The target is a glyoxalase from Cytophagia, possibly a single domain of it: MQNTLETSPAEQIQNELLRPILKSQNGLILALFRHYLTKHKFNFARSSPEDQSVFIDHTLKKDQKFKNLMIGIIVGHFSAAQWQRYAPHEEELNRRIATMLIKRIDSQKAQLMG

The starting antibody Fv, with its heavy (H:) and light (L:) chains each numbered sequentially, is: VH: QVQLTESGPGLVAPSQSLSITCTVSGFSLTSYNVHWVRQPPGKGLEWLVVILYNGSPEYNSALKSRLSISKDNSKSQVFLKMNSLQTDDTAMYYCARDNQFAYWGQGTTLTVSS VL: DIELTQSPATLSVTPGDSVSLSCRASQSTSNNVHWYQQKSHESPRLLIKYADMKASGIPSRFSGSGSGTDFTLSINSVETEDFGMYFCQQDVGTTTTFGGGTKLEIK

Predicted complex (target, then binder):
Amino acid sequence: MQNTLETSPAEQIQNELLRPILKSQNGLILALFRHYLTKHKFNFARSSPEDQSVFIDHTLKKDQKFKNLMIGIIVGHFSAAQWQRYAPHEEELNRRIATMLIKRIDSQKAQLMG
Amino acid sequence: QVQLTESGPGLVAPSQSLSITCTVSGFSLTSYNVHWVRQPPGKGLEWLVVILYNGSPEYNSALKSRLSISKDNSKSQVFLKMNSLQTDDTAMYYCARDNQFAYWGQGTTLTVSS
Amino acid sequence: DIELTQSPATLSVTPGDSVSLSCRASQSTSNNVHWYQQKSHESPRLLIKYADMKASGIPSRFSGSGSGTDFTLSINSVETEDFGMYFCQQDVGTTTTFGGGTKLEIK
Repeated sequence: MQNTLETSPAEQIQNELLRPILKSQNGLILALFRHYLTKHKFNFARSSPEDQSVFIDHTLKKDQKFKNLMIGIIVGHFSAAQWQRYAPHEEELNRRIATMLIKRIDSQKAQLMG
Repeated sequence: QVQLTESGPGLVAPSQSLSITCTVSGFSLTSYNVHWVRQPPGKGLEWLVVILYNGSPEYNSALKSRLSISKDNSKSQVFLKMNSLQTDDTAMYYCARDNQFAYWGQGTTLTVSS
Repeated sequence: DIELTQSPATLSVTPGDSVSLSCRASQSTSNNVHWYQQKSHESPRLLIKYADMKASGIPSRFSGSGSGTDFTLSINSVETEDFGMYFCQQDVGTTTTFGGGTKLEIK
């Protein structure tokens, strides 16, 4: 009997499809978040690192319009075949996309100053 | 477990200086901003000053010439000084954490009277 | 600085009434307006942040709305514990300001 853990379909799609797209779109992701900060007049430089992290997390969990825009940028890079792999797992994969976006933006907070 | 506690002289003569201390616990001053806010008896709230997590101060412009703020991160203390006190500086003085003040101290009363 | 004007200055109601408190900013704040309750001899209590986001532990009868310059705090079915002062705050730009407050009192 083999004792290895198998990767779920959603985890496979995350690692093979979502992570490369997020990496390739890093510049746009940060540019869109900078635009969001300006549009909503959030003074990022005045906010503490903890407040900055809270704001990033909250925005991508509670602002459904912005969350859907950001998810759409990632999904917009799919081929039709990649869409077919994604669609059965959409709800879970959208949660994973949001989590990865939060982590990516939060780890680059210094680039949002200014 | 987050606590802020103000301590000050209680009674001060006109033209003298106020020195009050905010002692904090449950968080680090290197991760959060601390504000001072005052409230004259029967009146509204007036923001005075913030010291940012990085040590930079920002002052209420109307009071800037009389205010200074500093902190000692290792002692978890924030210090407010206000010069040239007058009777209309009589108020409750609060310290509060963050930019949306979820945590306040209980306040310390300052009376400016001869 | 951005000035905040709260109205009415005093609002007299009977428990069970539903009320709306107004906060108007002199310049656009986007959604950077926050609401506080202050009862006699107590520190202010954060109710709403960013116009419509209830703070932790705030009862469901409180809600916030608005953007730009016009903001509203609503209390559905006022309870006796809700009487007190209500303040709005903006934190746009380099400084923070508070409105003058609305006193919610029993009729």

Every structure and every effect on binding described here was predicted by computation, and none was measured.

Round 1 tried H:E58→Y + L:S30→T, and the variant was predicted to bind more weakly than the starting design. H:E58, in CDR-H2, had formed a salt bridge with the target's R46, while L:S30, in CDR-L1, had rested against the target's H40. The variant could not be placed reliably, so its contacts were unknown. Tyrosine has no negative charge to offer an arginine, a plausible cost, although the threonine may also have contributed.

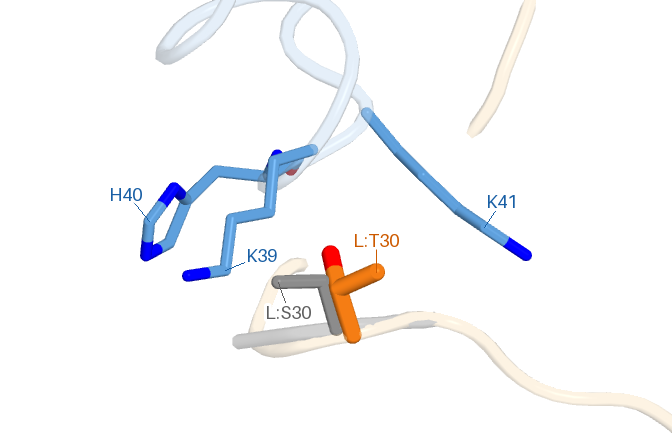
L:S30→T, overlaid on the earlier design's pose near target K39, H40 and K41, with the old side chain in gray, the new one in orange and target residues in blue. Only one of the repeated predictions is pictured each time, with dashes for its possible hydrogen bonds; the text goes by what most predictions agree on, which may be fewer bonds.

In round 2, H:L52→F + L:V92→I also weakened predicted binding. H:L52 in CDR-H2 had packed against target R46, and L:V92 in CDR-L3 against target K41. No dependable pose emerged. Both substitutions added bulk to a hydrophobic side chain, so one or both sites may have had little room to spare.

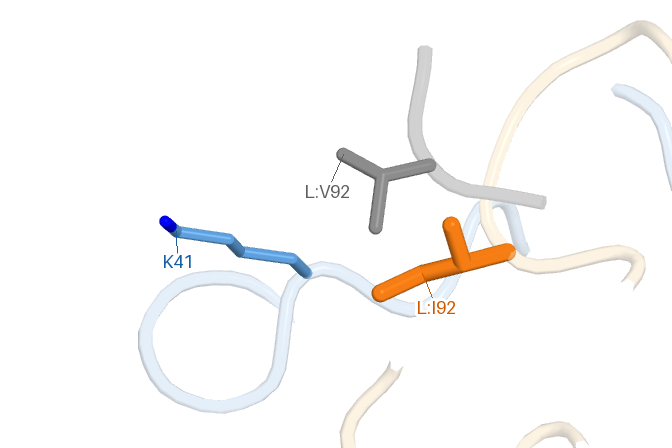
L:V92→I beside target K41.

Round 3 introduced H:E58→D + L:N32→I, which was predicted to bind more tightly. The shorter aspartate kept the salt bridge to R46. In CDR-L1, L:N32 had hydrogen-bonded to the target backbone at H40 and K41, whereas isoleucine packed against target F42, a natural partner for a nonpolar side chain. L:S30 now bonded to the H40 backbone, and H:N99 and H:Q100 reached target D51, though L:G93 lost its bond to target N43. The gain could not be assigned to either substitution alone, and both were carried forward in the best design so far.

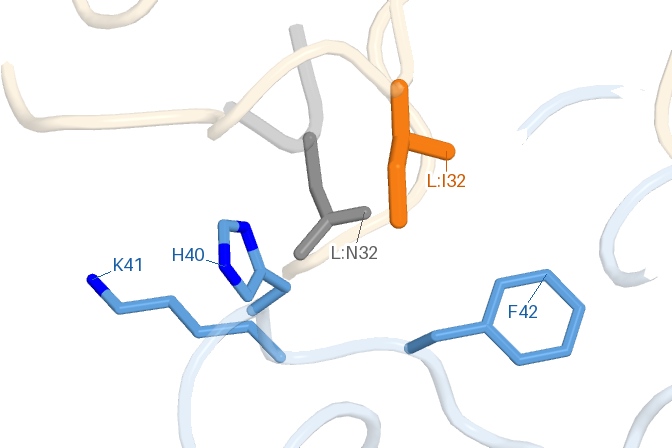
L:N32→I with target H40, K41 and F42.

With H:S31→T + H:L52→W + H:Q100→K, round 4 was predicted to bind much more weakly than that design. H:S31 had only grazed target S48 and P49, H:L52 had lain against R46, and H:Q100 had hydrogen-bonded to D51. The new complex was too uncertain to interpret. Crowding by tryptophan was a reasonable suspicion, since a second aromatic at H:52 had now accompanied a setback.

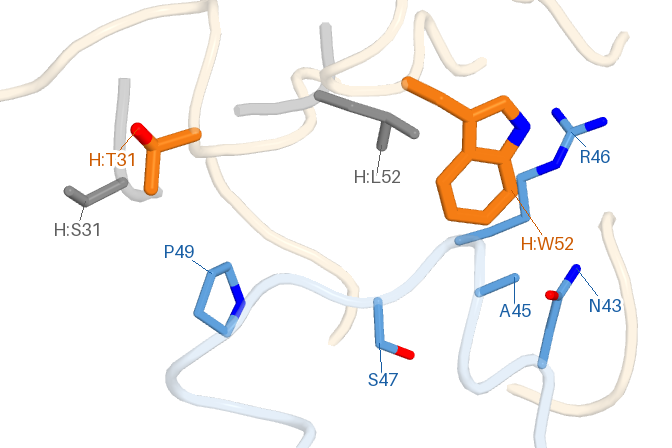
H:L52→W and H:S31→T near target N43, A45, R46, S47 and P49.

Round 5 paired H:D58→H + H:Q100→S, and predicted binding was weaker. There was no trustworthy pose, but histidine removed the negative charge that had paired with R46, and serine was probably too short to reach D51 as glutamine had. Both polar anchors may have been lost together.

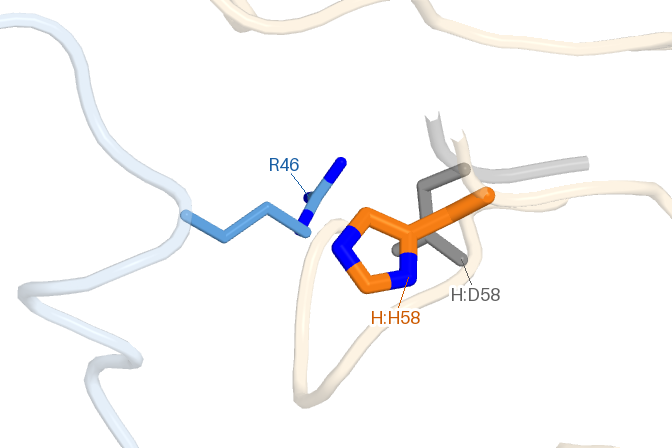
H:D58→H beside target R46.

L:S30→K + L:I32→P, in round 6, was likewise predicted to bind more weakly. The serine had hydrogen-bonded to both the backbone and the side chain of target H40, while lysine merely leaned on that residue. Proline made no lasting contact where isoleucine had met F42. In CDR-H3, H:D98 gained contacts with target S48 and D51 as H:N99 left D51, which apparently did not make up for the losses in CDR-L1.

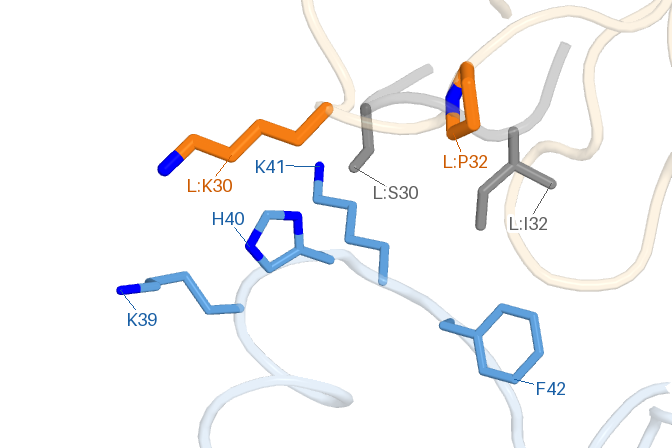
L:S30→K and L:I32→P with target K39, H40, K41 and F42.

Round 7 tested H:Y53→S + L:S28→Y and gave far weaker predicted binding. The ring of H:Y53, in CDR-H2, had covered target S48 and P49, and the backbone of L:S28 had hydrogen-bonded to K41. The variant's position on the target was unresolved. Serine could hardly replace the ring's surface, and a bulky residue at L:28 might have disturbed its loop.

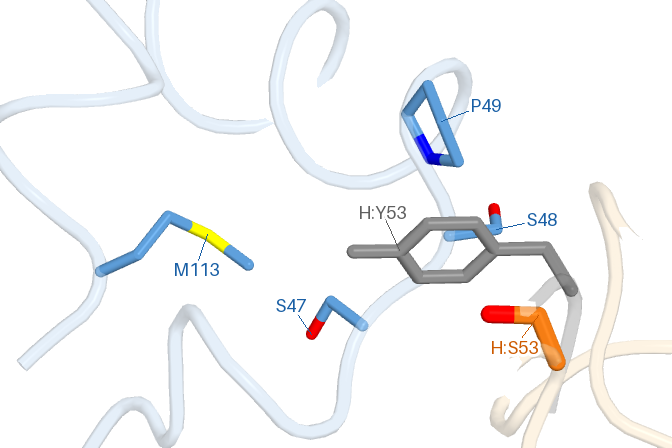
H:Y53→S near target S47, S48, P49 and M113.

For round 8, H:Y32→S + L:V92→L, the prediction was again weaker binding. H:Y32, in CDR-H1, had packed against target E50, but serine only brushed S48. Leucine failed to keep valine's contact with K41, and L:S30 let go of H40. The heavy chain gained hydrogen bonds to target A45 and S48 and a salt bridge from H:R97 to E50, yet these seemed insufficient to offset the lost contacts.

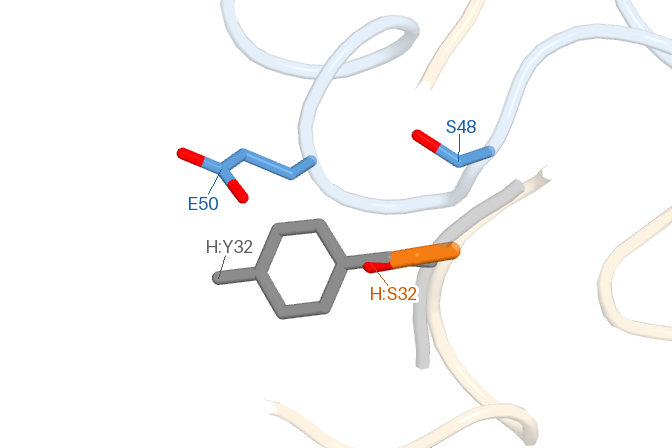
H:Y32→S with target S48 and E50.

Round 9 combined L:K49→M + L:Y50→I + L:G93→H, and the design was predicted to bind much more weakly. The framework residue L:K49 had touched target V54, while L:Y50, in CDR-L2, had spread across F42, V54, F55 and H58. L:G93 had scarcely met R46. With no credible pose, the cause stayed open, but isoleucine may have been a poor shape for that broad, largely aromatic patch.

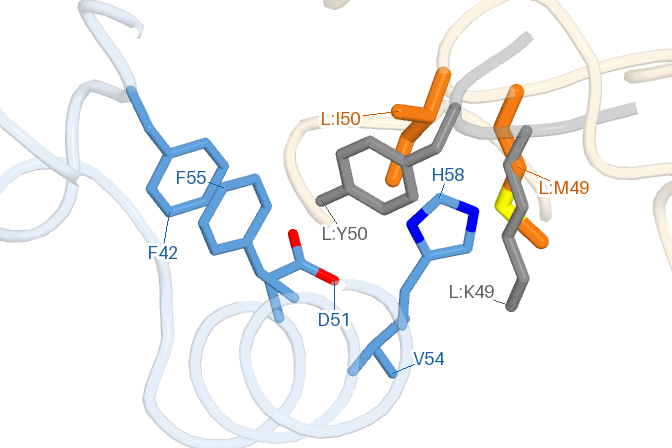
L:Y50→I and L:K49→M near target F42, D51, V54, F55 and H58.

In round 10, H:S31→R + L:T94→R left predicted binding about the same. H:R31 skimmed S48 and P49, just as serine had. In CDR-L3, L:T94 had made a backbone hydrogen bond to R46, and its replacement packed against R46 at the price of bringing positive charges together. New heavy-chain bonds to A45 and S48 came with the loss of H:N99 packing on D51. Gains and losses may have canceled, and the round 3 design remained the best so far.

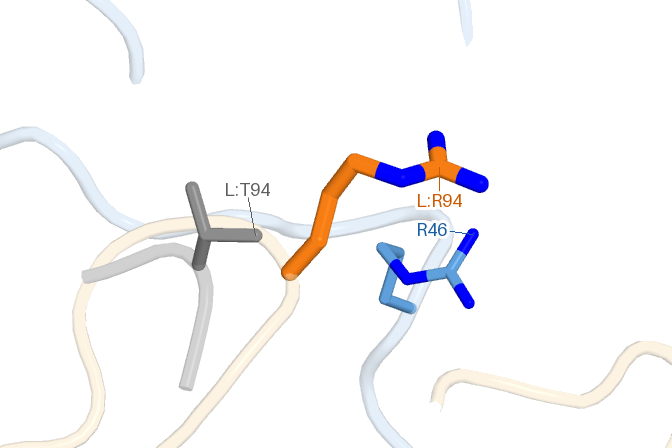
L:T94→R beside target R46.

Round 11 made H:D58→W + L:Y50→V, for which far weaker binding was predicted. No reliable arrangement of the complex was found. Tryptophan removed the acid facing R46, and valine offered much less surface than tyrosine to the patch around F55. Each change echoed an earlier setback, though their effects could not be separated.

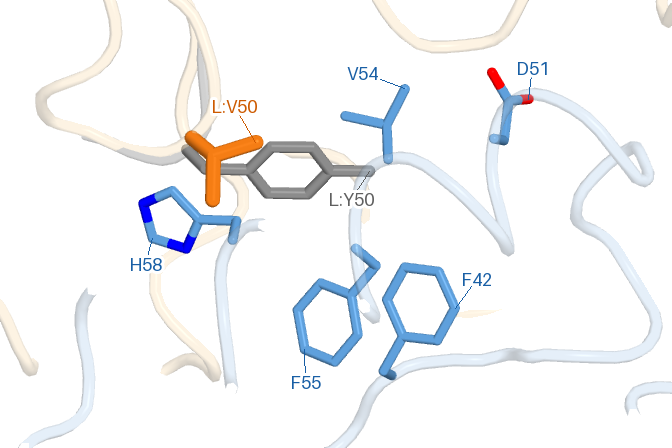
L:Y50→V, overlaid on the earlier design's pose near target F42, D51, V54, F55 and H58.

Round 12 tried H:S31→R + L:T29→V, and this pair was predicted to bind more tightly. Where serine had hardly touched the target, H:R31 now formed a salt bridge with E50. Neither threonine nor valine at L:29 made a steady contact, so any effect there was presumably indirect, perhaps through the shape of CDR-L1. The salt bridge was an appealing explanation, but the same arginine had not formed it in round 10, so its partner substitution may have mattered. Both entered the best design so far.

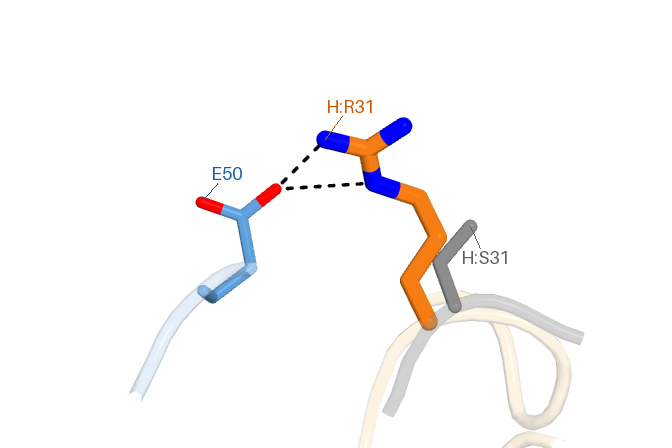
H:S31→R with target E50.

Weaker binding was predicted for round 13, H:Y53→L + L:G93→E. Leucine gave up the tyrosine's packing on S48 and P49 and only grazed target S47. L:E93 made a backbone hydrogen bond to R46, but L:D91 lost its salt bridge to that arginine. H:R31 also traded its bridge to E50 for packing on P49, while H:Y32 gained contacts with S48 and E50. Adding an acid near R46 had therefore not added a charge pair, and the lost ring and salt bridges probably outweighed the gains.

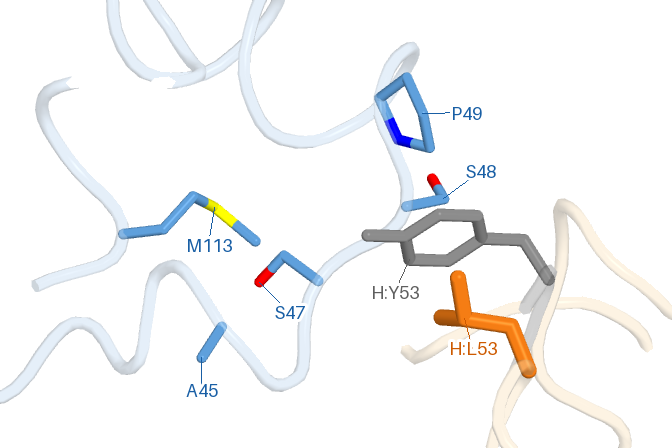
H:Y53→L near target A45, S47, S48, P49 and M113.

Round 14 brought H:Y32→H + H:Q100→R + L:M53→G and was predicted to bind much more tightly. H:Q100, in CDR-H3, had by then been only loosely in touch with D51. Arginine formed salt bridges with both E50 and D51 and packed against V54, a good use of its long stem and broad charged tip. Histidine preserved the packing on E50, while glycine in CDR-L2 surrendered most of methionine's contact with target H58.

Nearby, H:R97 took over the E50 salt bridge from H:R31, H:D98 bonded to S48, and H:Y53 exchanged packing on P49 for a hydrogen bond to the A45 backbone. H:R100 looked the likeliest source of the gain, although it was never tested alone. Lysine there had fared differently in round 4, perhaps because of its companions or its smaller tip. All three substitutions joined the best design so far.

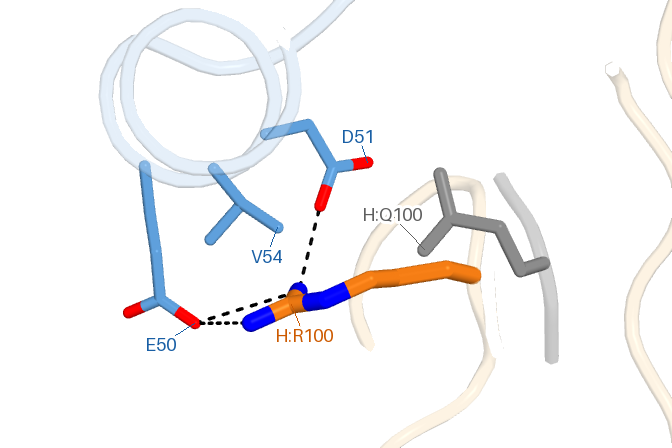
H:Q100→R with target E50, D51 and V54.

In round 15, H:Y53→D + H:N99→P was predicted to bind far more weakly. H:Y53 had bonded to the A45 backbone, and H:N99 had linked to the R46 backbone and, through its own backbone, to D51. The variant had no convincing pose. Aspartate lacks tyrosine's reach, and proline has neither asparagine's side-chain amide nor a backbone NH, so these bonds were probably hard to keep.

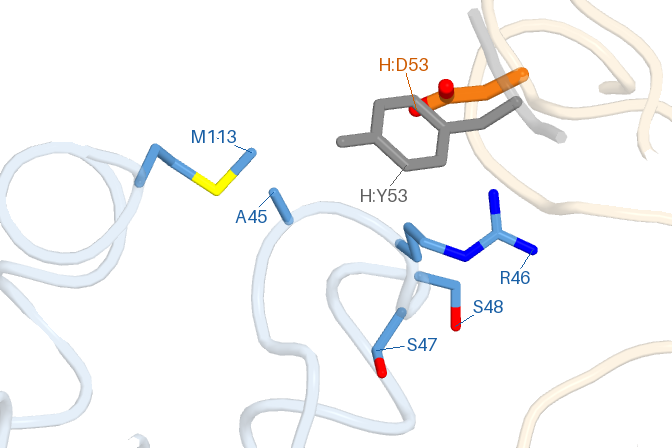
H:Y53→D, overlaid on the earlier design's pose near target A45, R46, S47, S48 and M113.

Round 16 tested H:L52→I + L:Y50→L, with essentially no change in predicted binding. Isoleucine packed against R46 as leucine had. L:L50 lost F42 and V54 but kept its packing on F55 and H58 and the backbone bond to H58. New hydrogen bonds from H:S56 to R46 and from L:G93 to N43 may have compensated. The ring at L:50 was thus dispensable in this setting, and the earlier trouble with isoleucine and valine may have reflected their branching next to the backbone or their partner substitutions. The pair was not carried forward.

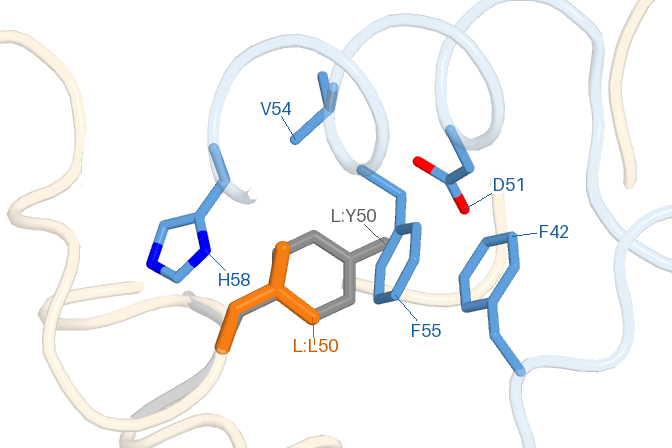
L:Y50→L with target F42, D51, V54, F55 and H58.

The best design overall came from round 14. It carried H:S31→R + H:Y32→H + H:E58→D + H:Q100→R + L:T29→V + L:N32→I + L:M53→G, had a confidently modelled interface, and was predicted to bind far more tightly than the starting design.

Its sequence is: VH: QVQLTESGPGLVAPSQSLSITCTVSGFSLTRHNVHWVRQPPGKGLEWLVVILYNGSPDYNSALKSRLSISKDNSKSQVFLKMNSLQTDDTAMYYCARDNRFAYWGQGTTLTVSS VL: DIELTQSPATLSVTPGDSVSLSCRASQSVSNIVHWYQQKSHESPRLLIKYADGKASGIPSRFSGSGSGTDFTLSINSVETEDFGMYFCQQDVGTTTTFGGGTKLEIK

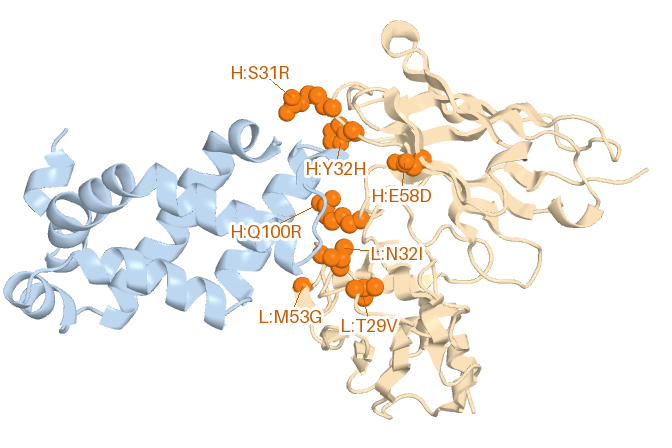
The whole final complex, with the target in pale blue, the binder in pale orange and the side chains that differ from the start as orange spheres.

On this target, the predictions favored matching charges at two places. Target R46 was best served by an acid at H:58, with leucine or isoleucine at H:52 beside it. Target E50 and D51 suited arginines at H:100 and H:97, with a ring at H:32 against E50. The nonpolar patch of F42, V54 and F55 suited isoleucine at L:32 and tyrosine at L:50, where leucine was also tolerated. Around these, the favored designs kept L:S30 at H40, L:V92 at K41, and H:Y53 and H:N99, which ended up bonded to the target backbone at A45 and R46.

Since substitutions always came in groups, the cautions are inferences. The predictions disfavored losing the acid at H:58, aromatics at H:52, smaller residues at H:53, larger ones at L:30, L:92 or L:93, valine or isoleucine at L:50, and proline at the contact positions L:32 and H:99.